Researcher: The target is an archaeal hemerythrin-like domain-containing protein: MGKIYEFMSGEHHEEYELLEQFKLSESPEYFENFVSGISRHMEFEEKILFPIVESHTGETENLLLEEISLQHSRIRSLIQEIRLAIKNPSANKTIPGFVSELEQLLTSHDSMEESDFYPWIDEYANSDEIKKAFEKLDSMKRNI

The starting design is a 71-residue minibinder: GLTPKERRRARRLRRKSRIMEVVARILIELIERNPDPEEQRRLRKALRFAERFLHLAERALERLEAKEREQ

Modelled complex:
Amino acid sequence: MGKIYEFMSGEHHEEYELLEQFKLSESPEYFENFVSGISRHMEFEEKILFPIVESHTGETENLLLEEISLQHSRIRSLIQEIRLAIKNPSANKTIPGFVSELEQLLTSHDSMEESDFYPWIDEYANSDEIKKAFEKLDSMKRNI
Amino acid sequence: GLTPKERRRARRLRRKSRIMEVVARILIELIERNPDPEEQRRLRKALRFAERFLHLAERALERLEAKEREQ
Repeated sequence: MGKIYEFMSGEHHEEYELLEQFKLSESPEYFENFVSGISRHMEFEEKILFPIVESHTGETENLLLEEISLQHSRIRSLIQEIRLAIKNPSANKTIPGFVSELEQLLTSHDSMEESDFYPWIDEYANSDEIKKAFEKLDSMKRNI
Repeated sequence: GLTPKERRRARRLRRKSRIMEVVARILIELIERNPDPEEQRRLRKALRFAERFLHLAERALERLEAKEREQ
């Protein structure tokens, strides 16, 4: 497995652990940590990794990238629903259902990325593209 | 209803899916006949790609067909 696969699948594991800690503690802090991590993770994919795939295929339509984008939209929507439920005590009973739906979506989403998206990048992107991708990611993490 | 661009995309996806179904069946047959483990690994990788394409195309077509039924 290459550098993109190892790093990104590691982020999936970390995100899963934070979501599990939220479920155990019900602490909004754990959920917001999860949101911060997954949002940066998705932004890295959309702004840095997608262009790498597009530059190599020459196609403006890519079924895999389209599906990933739609799944990202669904993830963001579920995150918003959970945030609203956390802020409204009368809606707290809906949180487990939304979290379960998010987990089901993430399971299939992460599996598809790990089987098809990250291995493709590791196989076809050149070493300079990979190096620059991680440099941009480091910059994203430091700009707080 | 679908726009002209969306109708062209649906037709293209259906055509590519029909071709990919044939490719997948050929790959399955080649895997069954080939005793070389290294060649079998390559063929199974290709088959997984074909199956993933068919799955993604089906999802995209379902979205287009749902929109087509709208007023």

How does it sit?

Modeller: Its two helices meet an acidic, helical surface. From the first, Arg9 forms a salt bridge with target Glu66, and Leu13 touches target Leu63. From the second, Phe53 also meets Leu63, while Leu56 rests on target Leu63, Leu64 and Glu67. Binder Arg52 pairs with target Asp116, Arg59 with Glu67, and Arg63 with Glu66 and Glu67. No binder here has been made or tested; structures and binding effects alike are predicted.

Researcher: Is R12D/R63K an upgrade or a downgrade for binding?

Modeller: A predicted downgrade, with no reliable pose. Arg12 has no steady contact, whereas Arg63 bridges target Glu66 and Glu67 and leans on Leu70. Lysine keeps the charge but lacks arginine's broad hydrogen-bonding group, which may matter, though either change could be responsible.

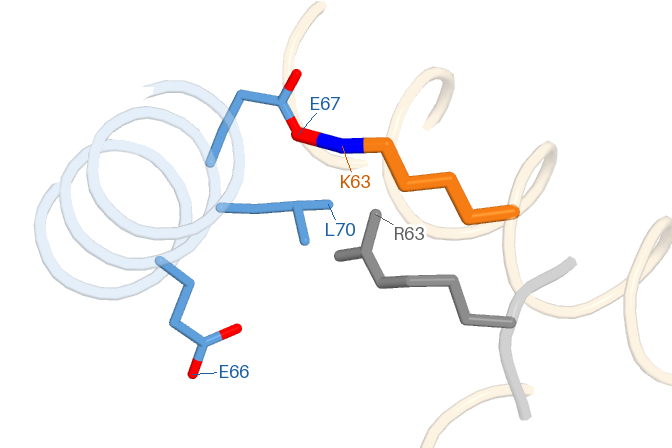
R63K beside target Glu66, Glu67 and Leu70, with the old side chain gray, the new one orange and target residues blue. Each close-up shows one of several predicted models, with close polar atoms joined by dashes; the description keeps to bonds found in a majority of the models.

Researcher: Is A57W better, worse or the same?

Modeller: Far worse in the prediction. Ala57 just grazes target Leu63, and with tryptophan the binder cannot be placed confidently. There is probably too little room for the rings.

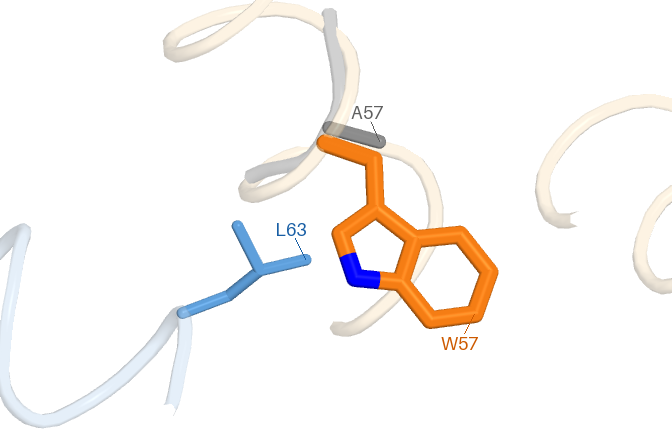
A57W near target Leu63, laid onto the earlier pose.

Researcher: What does K45H/R63H do to affinity?

Modeller: It reduces predicted affinity, and the pose becomes uncertain. Lys45 only brushes target Glu123, so replacing the twice-bridged Arg63 with short, mostly neutral histidine is the likelier cause.

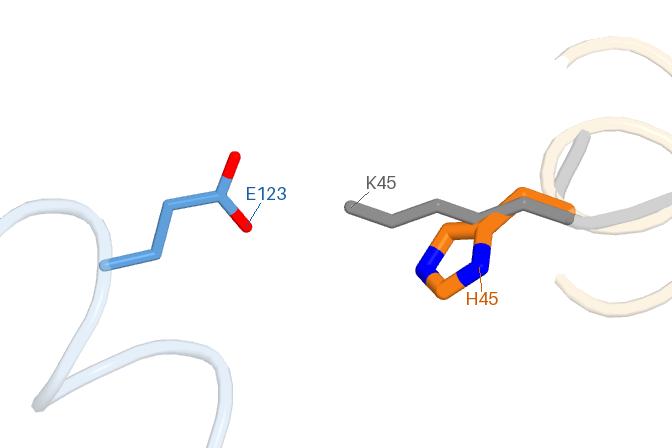
K45H near target Glu123, laid onto the earlier pose.

Researcher: Is H55D a step up or down?

Modeller: A predicted step up, and it becomes the incumbent, the best design so far. Neither residue steadily touches the target, so contacts don't explain it. Aspartate might steady the binder's own arginine-rich helix.

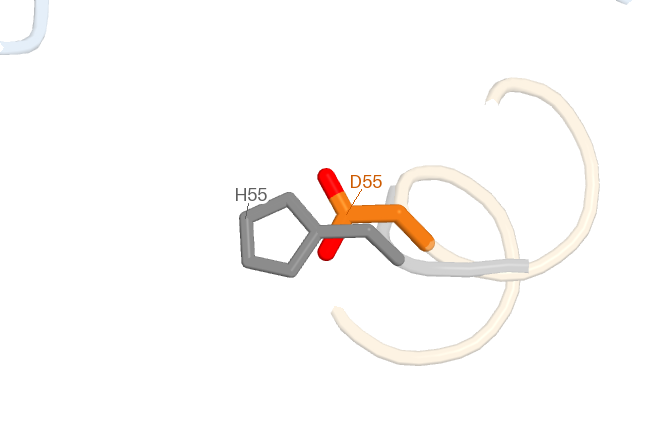
H55D, with no target residue close enough to draw.

Researcher: How does R63H alone compare with that incumbent?

Modeller: It is computed to be far worse, with no dependable pose. This isolates Arg63: histidine probably offers neither the charge for target Glu66 and Glu67 nor the length to lie along Leu70.

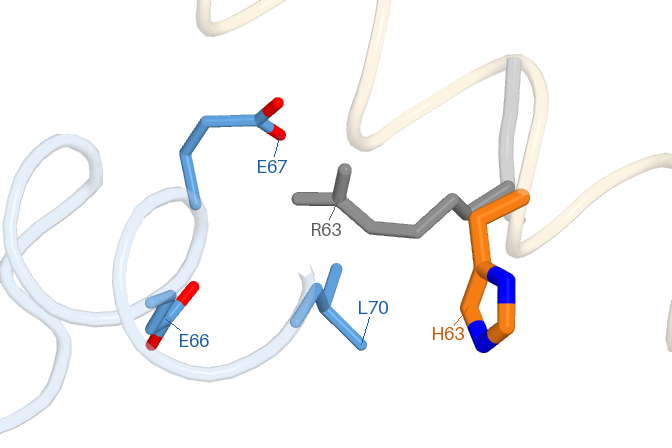
R63H beside target Glu66, Glu67 and Leu70.

Researcher: What happens to affinity with L56E?

Modeller: Predicted affinity falls sharply, and the placement is unreliable. Leu56 covers target Leu63, Leu64 and Glu67. Glutamate would remove that nonpolar cover and put a negative charge beside another.

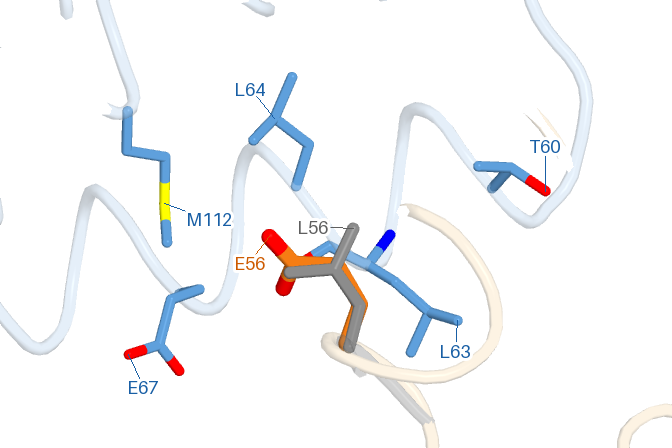
L56E among target Thr60, Leu63, Leu64, Glu67 and Met112, laid onto the earlier pose.

Researcher: Is K16T/L56G an upgrade or a downgrade?

Modeller: A large predicted downgrade, without a clear pose. In the incumbent, Lys16 pairs with target Glu59, which threonine cannot do. Glycine removes Leu56's packing and tends to loosen helices. Both changes could contribute.

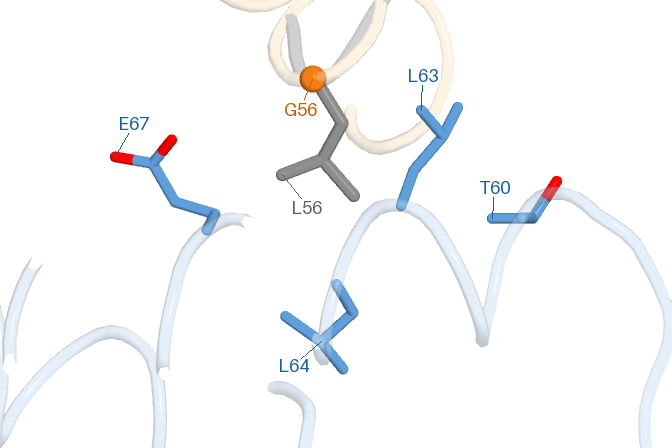
L56G facing target Thr60, Leu63, Leu64 and Glu67, laid onto the earlier pose.

Researcher: Does R9I/K16W come out better, worse or the same?

Modeller: Far worse as modelled, and the docking is doubtful. Nonpolar side chains replace the partners of target Glu66 and Glu59. Losing both salt bridges may hurt, as may tryptophan's bulk.

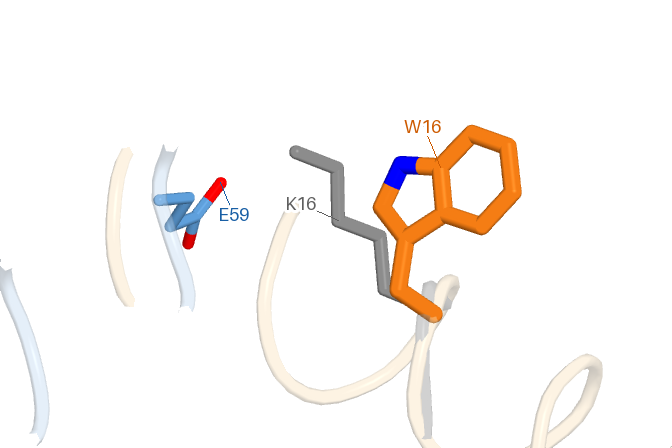
K16W near target Glu59, laid onto the earlier pose.

Researcher: What does K16P do to affinity?

Modeller: It lowers the predicted affinity. The bridge to target Glu59 disappears, and Pro16 makes no steady contact. Proline also disrupts helices, so the cost may lie in the backbone.

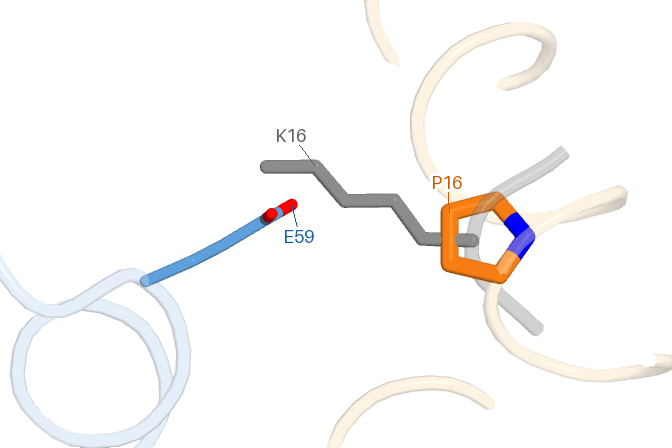
K16P near target Glu59.

Researcher: Is R59K/R63H a step up or down?

Modeller: A long step down in the prediction, with no trustworthy pose. Both arginines pair with target Glu67. R63H is already very costly alone, so this says little about lysine at binder position 59.

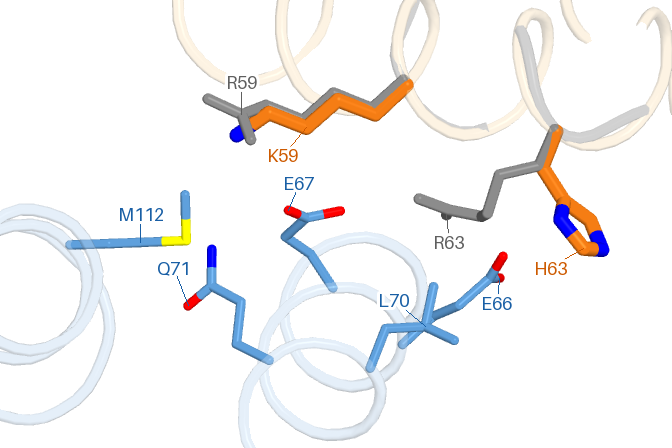
R59K/R63H near target Glu66, Glu67, Leu70, Gln71 and Met112, laid onto the earlier pose.

Researcher: How does L56A/A57Q compare?

Modeller: It is predicted to be far worse, and its position is unresolved. Alanine probably cannot fill Leu56's place against the target leucines, while glutamine adds polar bulk where Ala57 skims target Leu63. Their effects can't be separated.

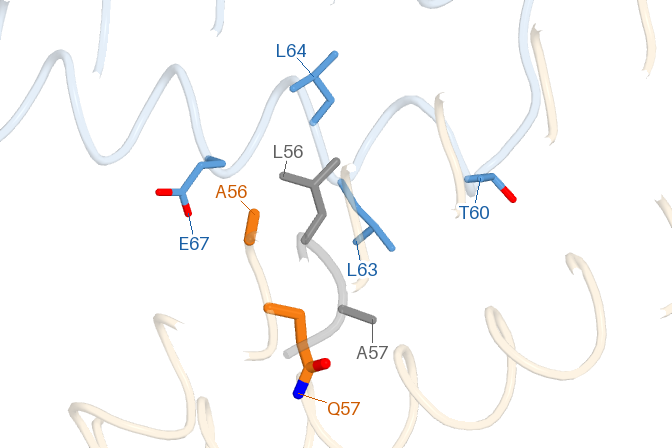
L56A/A57Q facing target Thr60, Leu63, Leu64 and Glu67.

Researcher: What does F53T/R63V do to affinity?

Modeller: Computed affinity drops steeply, and no convincing pose emerges. The variant gives up Phe53's ring against target Thr60 and Leu63, along with Arg63's salt bridges. Both replacements are also short, beta-branched residues that suit helices less well.

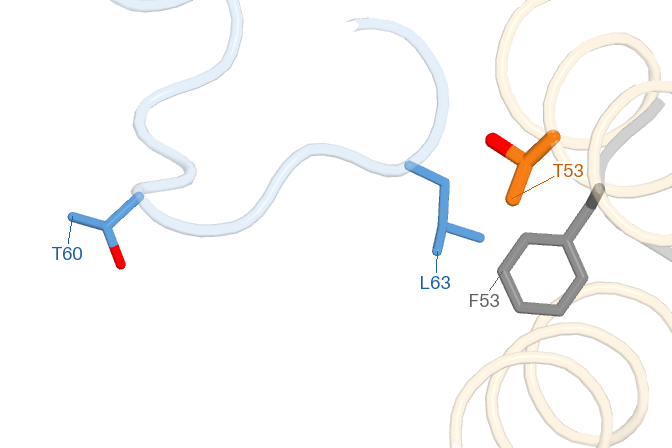
F53T near target Thr60 and Leu63.

Researcher: Is R52L/F53M an upgrade or a downgrade?

Modeller: Neither; a predicted sideways move, so the incumbent stays. Leu52 still touches target Asp116 without arginine's salt bridge, and Met53 loses the ring's steady contacts with Thr60 and Leu63. Either those interactions are dispensable or the changes offset each other.

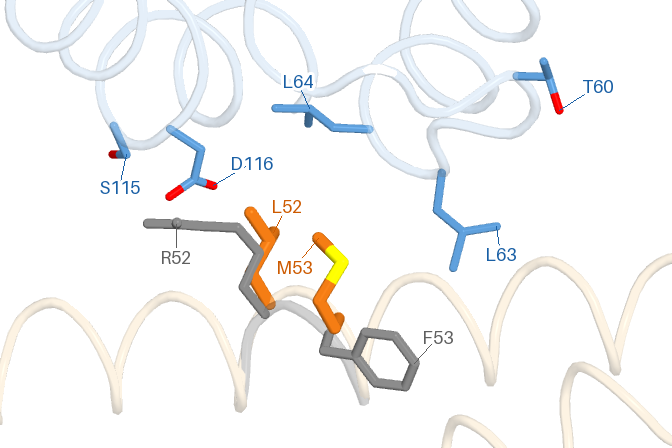
R52L/F53M near target Thr60, Leu63, Leu64, Ser115 and Asp116.

Researcher: Is F49K/R52L better, worse or the same?

Modeller: Better in the prediction, and both changes are carried forward. Lys49 keeps phenylalanine's contact with target Thr60 and adds a salt bridge to Glu61. Leu52 gives up the bridge to target Asp116 but lies against both it and Thr60. The new charge pair and extra packing plausibly help, though neither change is isolated.

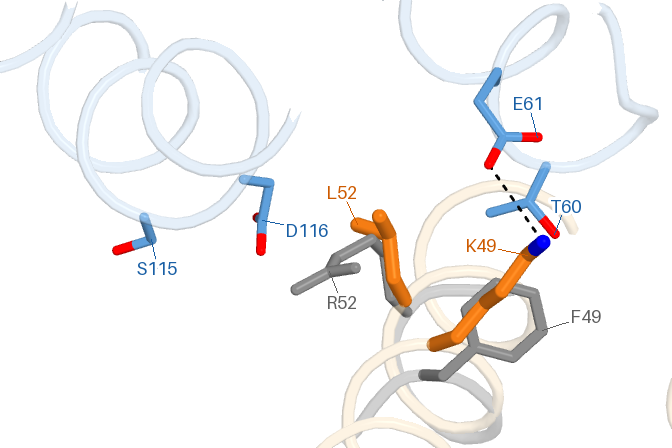
F49K/R52L near target Thr60, Glu61, Ser115 and Asp116.

Researcher: What does R48F/A60V do to affinity?

Modeller: It raises predicted affinity, making this the incumbent. Arg48 only grazes target Ser115 and Asp116, whereas Phe48 nestles against Pro119, Trp120 and Tyr124, ring-shaped side chains that suit an aromatic partner. Val60, like alanine, merely brushes target Leu63, so Phe48 is the likelier contributor, though it isn't tried alone.

Elsewhere, Lys45 gains contact with target Tyr124. The gain comes despite Phe53 leaving target Thr60, Arg63 losing its bridge to Glu66, and Asp55 approaching the like-charged Asp116.

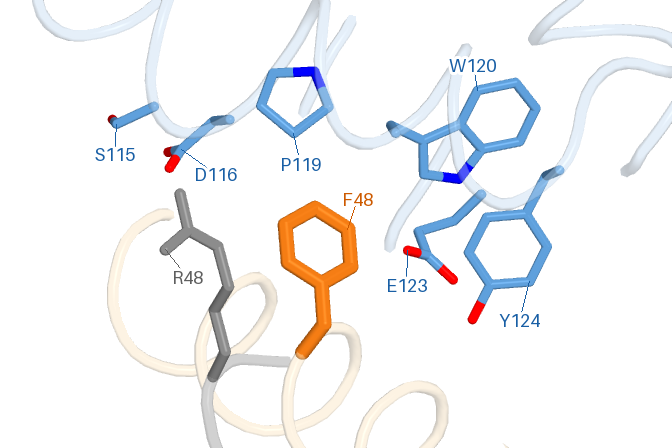
R48F near target Ser115, Asp116, Pro119, Trp120, Glu123 and Tyr124.

Researcher: Is R42E/E65A a step up or down?

Modeller: Predicted to be about level, and it isn't kept. Neither position steadily touches the target before or after. Leu52 picks up a contact with target Trp120, without evident benefit.

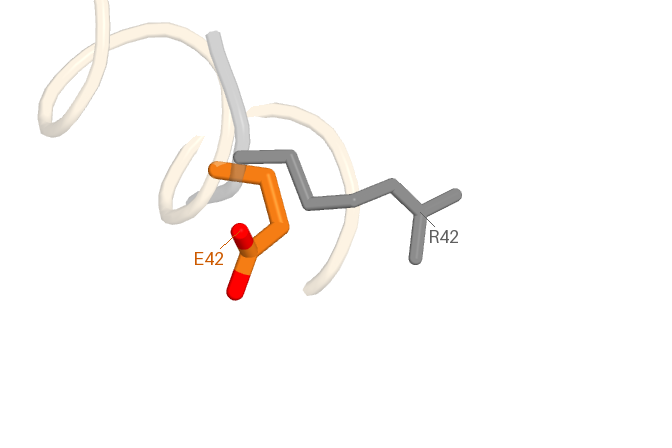
R42E, with no target residue close enough to draw.

Researcher: How does K16E/E65A compare?

Modeller: About the same as modelled, so the incumbent stands. Position 65 stays off the interface, while Glu16 turns the salt bridge with target Glu59 into a like-charge encounter. That bridge apparently contributes little in this design.

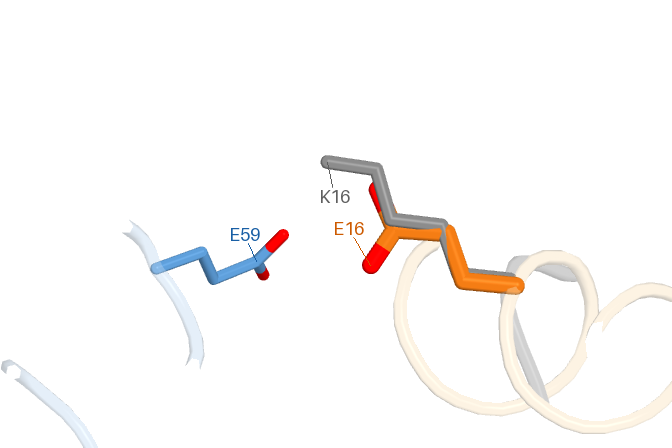
K16E beside target Glu59.

Researcher: What does K16E/I31V do to affinity?

Modeller: It leaves predicted affinity about where it is, and isn't kept either. Glu16 again sits near target Glu59, and neither Ile31 nor Val31 has a steady contact. This suggests the earlier losses involving position 16 owe more to backbone disruption, bulk or accompanying changes than to the missing charge.

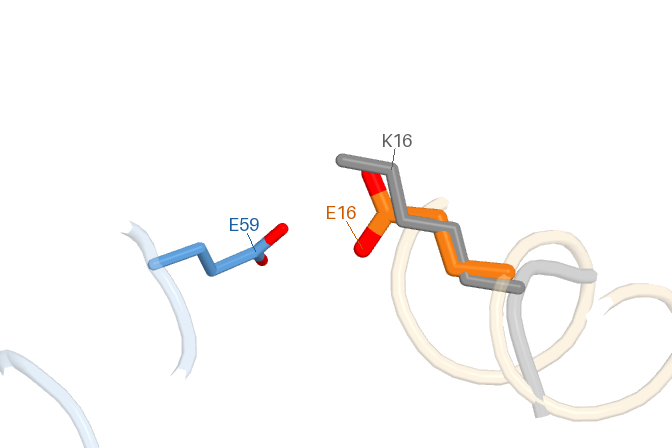
K16E near target Glu59, in the variant also carrying I31V.

Researcher: Which design is best overall?

Modeller: The one carrying R48F/F49K/R52L/H55D/A60V, predicted to bind far better than the start, with a confidently modelled interface: GLTPKERRRARRLRRKSRIMEVVARILIELIERNPDPEEQRRLRKALFKAELFLDLAERVLERLEAKEREQ

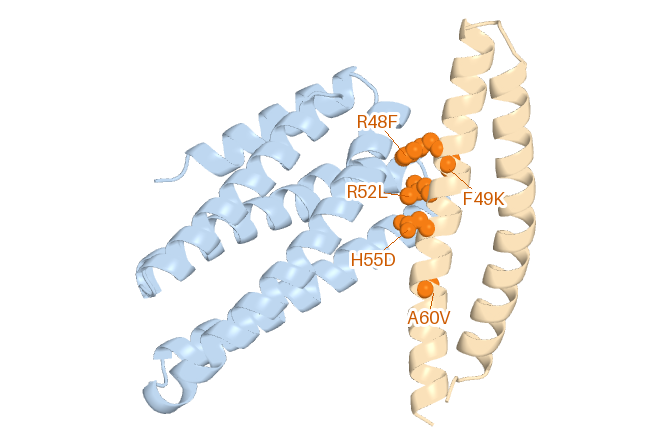
The final complex, with the target pale blue, the binder pale orange and side chains differing from the start as orange spheres.

Researcher: What does this target want from a binder?

Modeller: The predictions favor a second helix combining nonpolar packing with well-placed positive charges. They favor leucine at binder position 56, against target Leu63 and Leu64, and arginine at 63, reaching Glu67 and Leu70; every variant replacing either fares worse. The favored combinations add an aromatic ring at 48 for target Pro119, Trp120 and Tyr124, lysine at 49 for Glu61, and leucine at 52 against Thr60 and Asp116. Aspartate at 55 helps for unclear reasons.

Binder Arg9, Lys45, Phe53 and Arg59 also line the interface, though their individual worth is unsettled, and Lys16's charge looks optional. The predictions argue against an acidic or tiny residue at 56, bulk at 57, a shorter or uncharged side chain at 63, and proline at 16.